# Designing a minibinder against holo-[acyl-carrier-protein] synthase

The target is holo-[acyl-carrier-protein] synthase from Clostridium beijerinckii, the enzyme that attaches a phosphopantetheine arm to acyl carrier protein. The site is a surface of helices and loops where arginines and threonines lie beside a hydrophobic patch.

Target sequence: MIIGIGTDIIEISRIERAIQRTNTFIERSFTCNEIAYFKLKGFKGNVVAGNFAAKEAISKAIGTGFRGFGLKDIEILRNELGKPIVNLSDKIYNLLEIKEFNMHVSISHSNENAIAYAVMEAI

Starting binder, 65 residues: MSKEEVIKEAKELIKELKKKGNLSFLELYFIEEGEEDVEKVKKGEMSPEELIDAMIFLYDFIMEQ

Structure prediction before any mutation:
């Protein structure tokens, strides 16, 4: 049963400017595993923007936004086929009444924007 | 700038950002982290230079959207 859906779109240039202007954006928005993944991908703006959009979409699928947790509580990595894999911190699970669910994410981009869809599915 | 001047300017910036209106939950979350950063600098747990960098991030995130 689908219990939540979220989407987000973000301008890649906004992400690129944030990366250039401050170290705090990357340090506060992403886990060390995500940063390692970005380094592997050449720190391309579309990859970073995709992960950022995915975190926003997940917060909307949860239905609270970033209330009681932050961007580093949501980790987006890739499996060997390139599929986005979502890891949520215990902080998020402790805030939710429903503890048994799958979080599915799809990420796409154009030259200018990254978009993410998130689907929260009850087990 | 002295530690005290950086703290004062960061507090003033945060106060002004709170006045923007229609702040998202994520914007409010980063404002709360910015308030925590000010306290960390007071305790010597964070440098004034790191607070300046965090305030640039906070301003850009909230005002440049």

At the start, the binder's second helix rests L26 and F30 against target L71 and pairs E33 and D37 with target R28. Its third helix meets the target from R21 to F25. All structures and binding outcomes here come from computation, and none has been measured. Each mutant is made from, and compared with, the working design, meaning the best one so far.

## The third helix and the target's arginines

In what direction, if any, does D60E move predicted binding?

Downward. The binder's D60, on the third helix, forms a salt bridge with target R21. Glutamate keeps that bridge and also lies against the arginine, so the contacts do not explain the drop. The starting binder remains the working design.

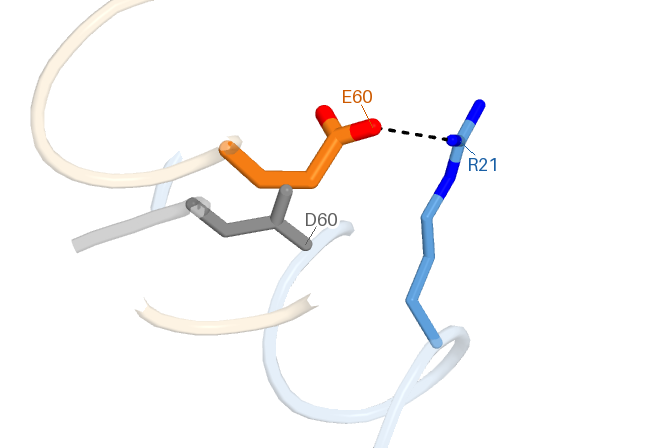
D60E beside target R21, with the old side chain in gray, the new one in orange and the target in blue. Throughout, dashed lines are the polar contacts of just the one model drawn; a bond that most other predictions lack is treated as absent in the text.

Is the mutant with E33N and E64L predicted to bind better or worse?

Neither; it is about the same. On the second helix, N33 gives up glutamate's salt bridge but still rests against target R28. Loop position 64 goes from grazing target R21 to grazing target R17. The binder's I56 gains contact with target T22 while its D53 loses hydrogen bonds there, so gains and losses may cancel. Neither change is kept.

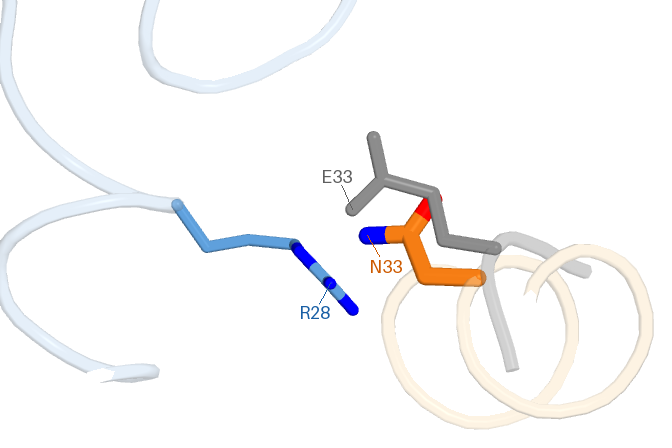
E33N beside target R28.

How does a mutant carrying M46E and E64Q fare?

It fares worse in the prediction. The binder's M46 and E64 are loop residues that only brush target R28 and R21, respectively. The mutant cannot be placed reliably on the target, leaving no new contacts to explain the result, and it is dropped.

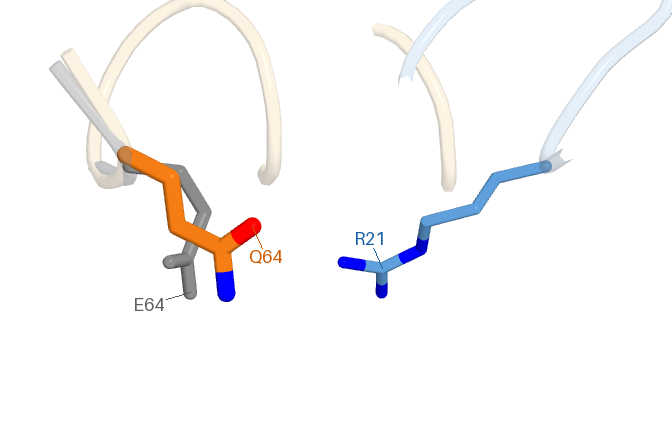
E64Q near target R21, with the mutant laid onto the earlier design's pose.

Does predicted binding rise after D53E and Q65A?

No, it falls. The binder's D53 hydrogen-bonds to target T22, T24 and the backbone of N23, while its terminal Q65 lies against target R14. A longer acid may fit that network poorly, and alanine offers less surface, but the mutant's pose is uncertain and neither change is isolated. Both are discarded.

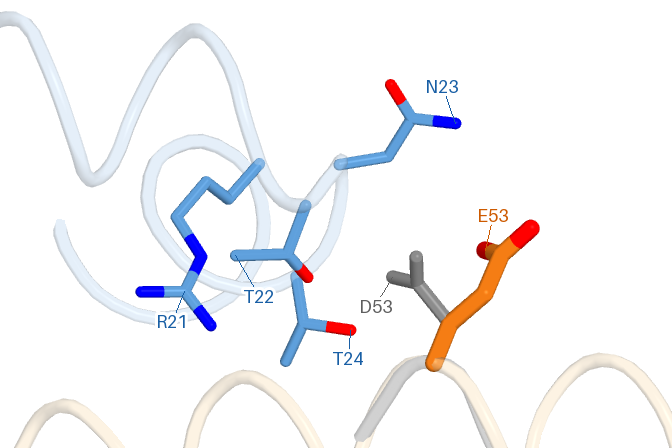
D53E near target R21, T22, N23 and T24, with the mutant laid onto the earlier design's pose.

Which way, if at all, does I56G shift modelled binding?

It shifts down. The binder's I56 makes only glancing contact with target R21 and T22, and the mutant has no dependable pose. Glycine tends to destabilize helices, so the cost may lie in the third helix itself. Isoleucine stays.

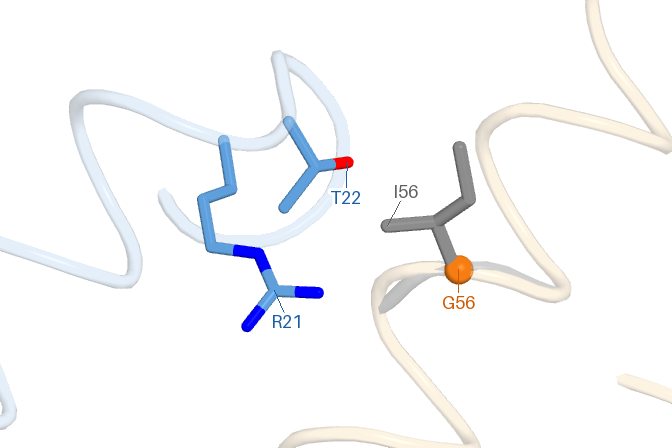
I56G near target R21 and T22, with the mutant laid onto the earlier design's pose.

Do A54E and D60E together make for better or worse binding?

Better; predicted binding improves. The binder's A54 hardly reaches target T24, whereas E54 hydrogen-bonds to target T22 and T24 and forms a salt bridge with target R28. A carboxylate suits this cluster of hydroxyls and positive charge. The binder's E60 keeps the bridge to target R21, its F25 gains contacts with target E56, S59 and K60, and its D53 lets go of target T22. Since D60E alone is unfavorable, A54E is the likely source of the gain. Both enter the working design.

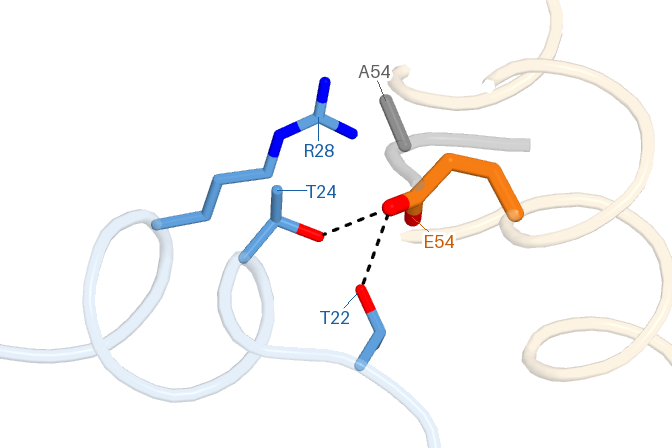
A54E beside target T22, T24 and R28.

How does the mutant with D37Q and F57V compare?

It is predicted to fare worse. Neutral Q37 loses the salt bridge to target R28. V57 touches the same target residues as the phenylalanine (A18, R21, T22 and F25), though it probably fills the space less fully, and the binder's F61 moves from target F52 to target F25. Either change could be responsible, and neither is kept.

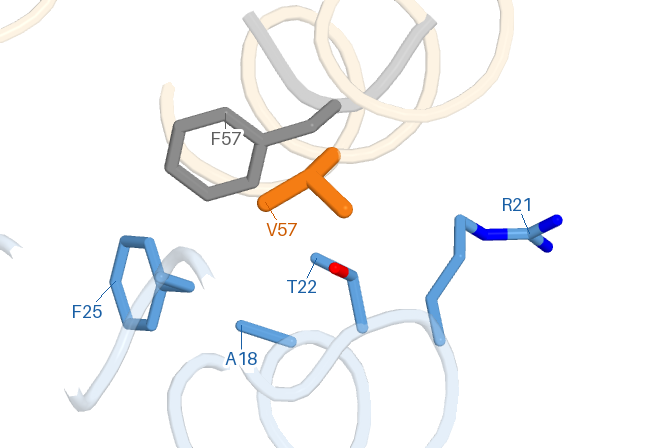
F57V among target A18, R21, T22 and F25.

## The second helix and the hydrophobic patch

Does modelled binding rise after L26A?

Yes, it rises sharply. The binder's L26 lies against target F52, E56, F66 and L71. Alanine keeps the contacts with target F52 and L71, along with a backbone hydrogen bond to target E56. Nearby, the binder's S24 gains a hydrogen bond to target E56, and its Y29 gains one to the backbone of target R28. The smaller side chain seems to let the helix settle so that its neighbors engage. A26 joins the working design.

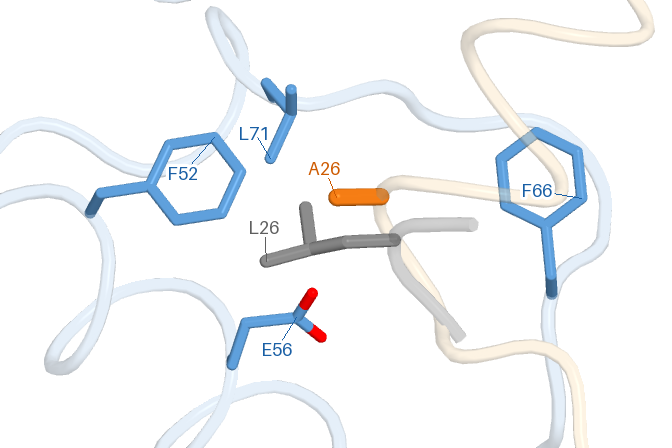
L26A among target F52, E56, F66 and L71.

In what direction, if any, does Y29K move predicted binding?

It stays put. The binder's Y29 bonds to the backbone of target R28 and touches target R28, F66, G70 and L71. Lysine still touches target F66 and G70, and bonds instead to the backbone of target F66 and F69. One set of contacts apparently substitutes for the other. The working design keeps tyrosine.

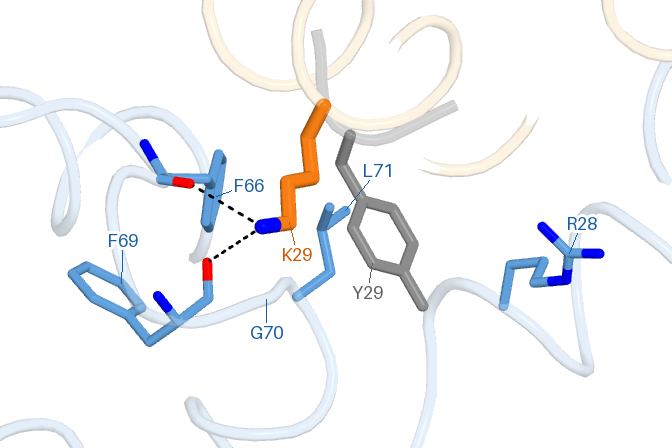
Y29K among target R28, F66, F69, G70 and L71.

## Around target R14, R21 and R28

Is binding expected to be better or worse with D37Y and E60L?

Worse; predicted binding drops. Two salt bridges disappear: Y37 finds no lasting partner in place of target R28, and L60 merely leans on target R21. The binder's Y29 also loses its hold on target R28, although its F30 and F57 gain contact there. Nonpolar contact seems a poor substitute for charge pairing at one or both arginines. The acids stay.

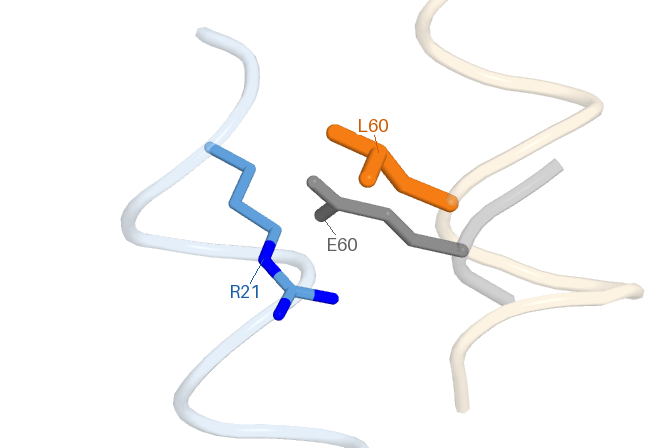
E60L beside target R21.

How does Y29K fare when joined by Q65R?

About equally, as modelled. K29 again exchanges the bond to the backbone of target R28 for bonds to that of target F66 and F69. R65 still lies against target R14 but brings like charges close, and the binder's E33 loses its bridge to target R28. These apparent drawbacks carry no clear net cost. Neither change is adopted.

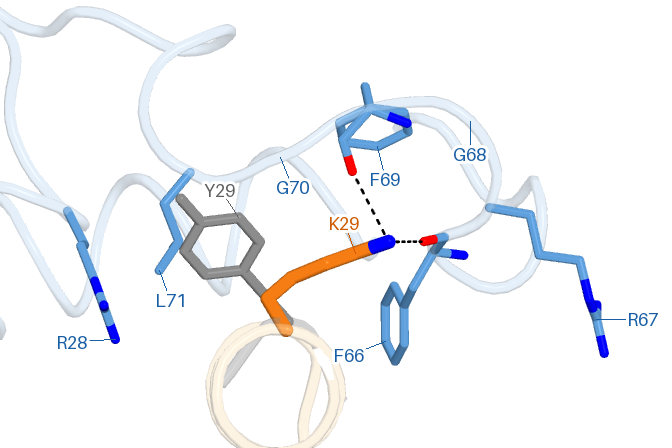
Y29K beside target R28 and the stretch from F66 to L71.

Does predicted binding rise after E33N and D53N?

Yes, it rises. N33 loses a salt bridge but stays against target R28. The binder's D53 has no steady partner in the working design, whereas N53, whose amide can donate a hydrogen bond, reaches the backbone of target R21. The binder's E54 also gains contact with target T22. With binder D37 and E54 already pairing with target R28, further acids may be unnecessary. Neither change is tested alone, and both are carried forward.

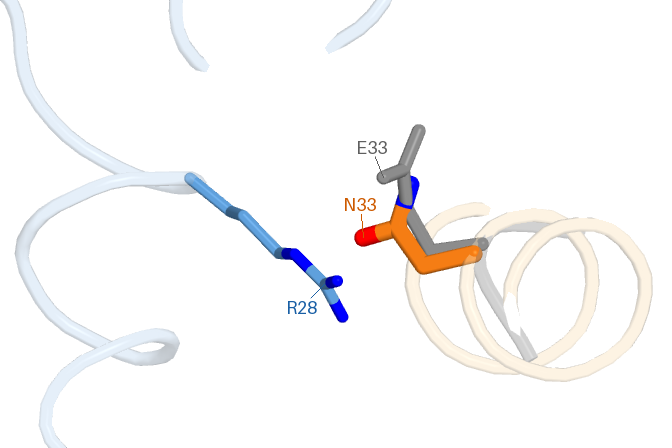
E33N beside target R28.

## The hydrophobic patch and its polar borders

Which way do F25Y and A26Y move modelled binding?

Steeply downward. The binder's F25 nestles against target S59, F66, F69, G70 and L71; tyrosine leaves the last three for target E56, K60 and G65. Y26 loses alanine's contact with target L71, and the hydrogen bonds from binder S24 and Y29 vanish. Crowding at position 26 would agree with the L26A result, though the added hydroxyl at 25 may also matter. Both changes are discarded.

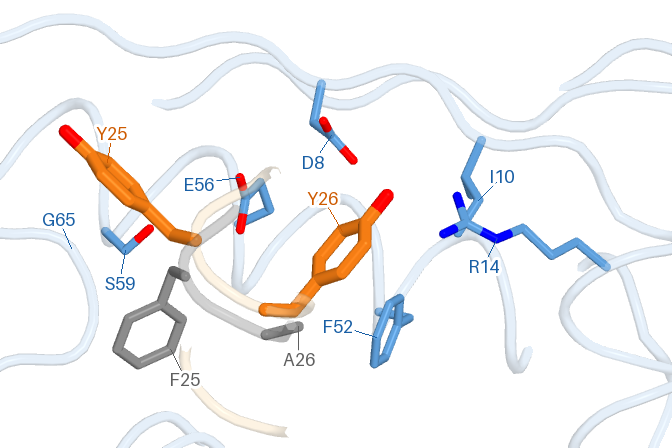
F25Y and A26Y among target D8, I10, R14, F52, E56, S59 and G65.

Does the mutant with A26L and E60Y bind better or worse in the prediction?

Far worse. The binder shifts on the target, with L26 now touching target I10, I15 and F52, and binder S24 and F25 losing their hydrogen bonds to target E56. Y60 only skims target R21, where glutamate makes a salt bridge. Bulk at 26 again looks disruptive, but the lost charge may share the blame. The working design is unchanged.

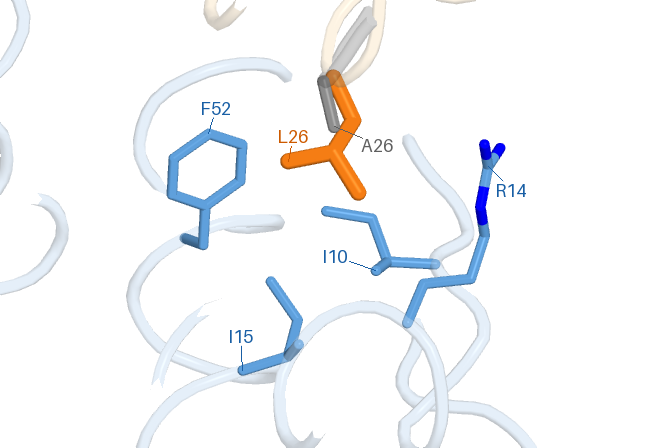
A26L near target I10, R14, I15 and F52, with the old binder laid onto the new pose.

How does the combination of L28K and E54V fare?

Its predicted binding is weaker. Binder position 28 touches target F66 with either side chain. V54, however, can make neither glutamate's hydrogen bonds to target T22 and T24 nor its bridge to target R28, and the binder's Y29 also parts from that arginine. Losing this polar network is a plausible cause, although the changes are not separated. Neither is kept.

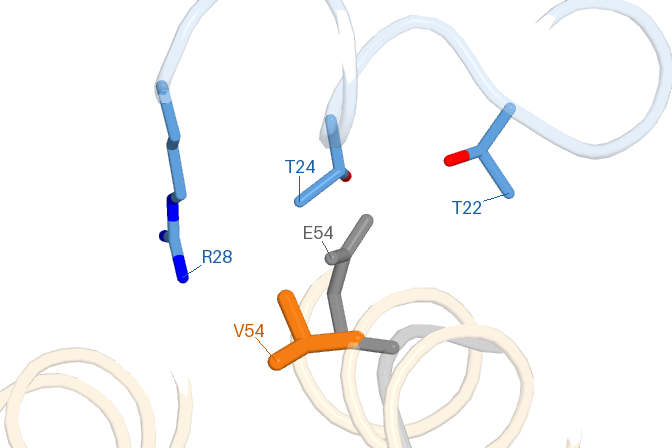
E54V beside target T22, T24 and R28.

Does computed binding rise after Y29F and F30Y?

No, it falls a long way. Lacking the hydroxyl, F29 loses the bond to the backbone of target R28 and leaves target F66 and G70 for target T22, T24 and F25. The binder's F30 sits against target F25, F52 and L71, while Y30 holds no stable contact. A hydroxyl may be unwelcome in that nonpolar patch, but either change could contribute. The mutant is set aside.

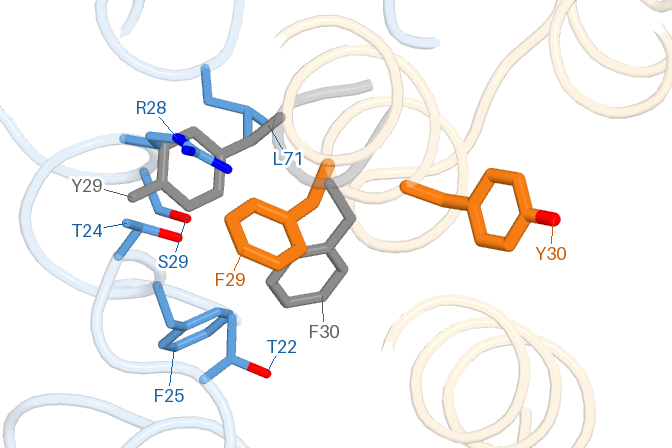
Y29F and F30Y near target T22, T24, F25, R28, S29 and L71, with the old binder laid onto the new pose.

## The whole interface

The best design overall carries L26A, E33N, D53N, A54E and D60E. It is predicted to bind far better than the starting binder, and its interface is modelled with confidence.

Final sequence: MSKEEVIKEAKELIKELKKKGNLSFAELYFIENGEEDVEKVKKGEMSPEELINEMIFLYEFIMEQ

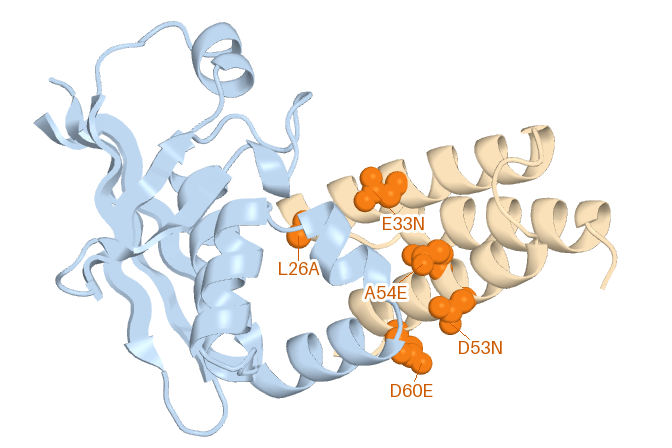
The final complex, with the target in pale blue, the binder in pale orange and side chains that differ from the start as orange spheres.

What does this target want from a binder?

On the second helix, the predictions favor a small residue at position 26, the clearest lesson from a single change. Alanine there goes with hydrogen bonds from binder S24 and the nearby backbone to target E56. Phenylalanines at binder positions 25 and 30 cover the patch around target F52, F66 and L71. Position 29 accepts tyrosine or lysine, both able to donate hydrogen bonds to the target's backbone.

Along the polar border, they favor glutamate at 54 to reach target T22, T24 and R28, and acids at 37 and 60 facing target R28 and R21. Neutral asparagines at 33 and 53 are favored as a pair, while binder F57 and F61 supply the third helix's aromatic contacts. Much of this evidence comes from paired changes, so individual contributions are less certain.

The predictions argue against bulk at 26, glycine at 56, moving the hydroxyl from position 29 to 30, and replacing the acids at 37, 54 and 60 with uncharged side chains.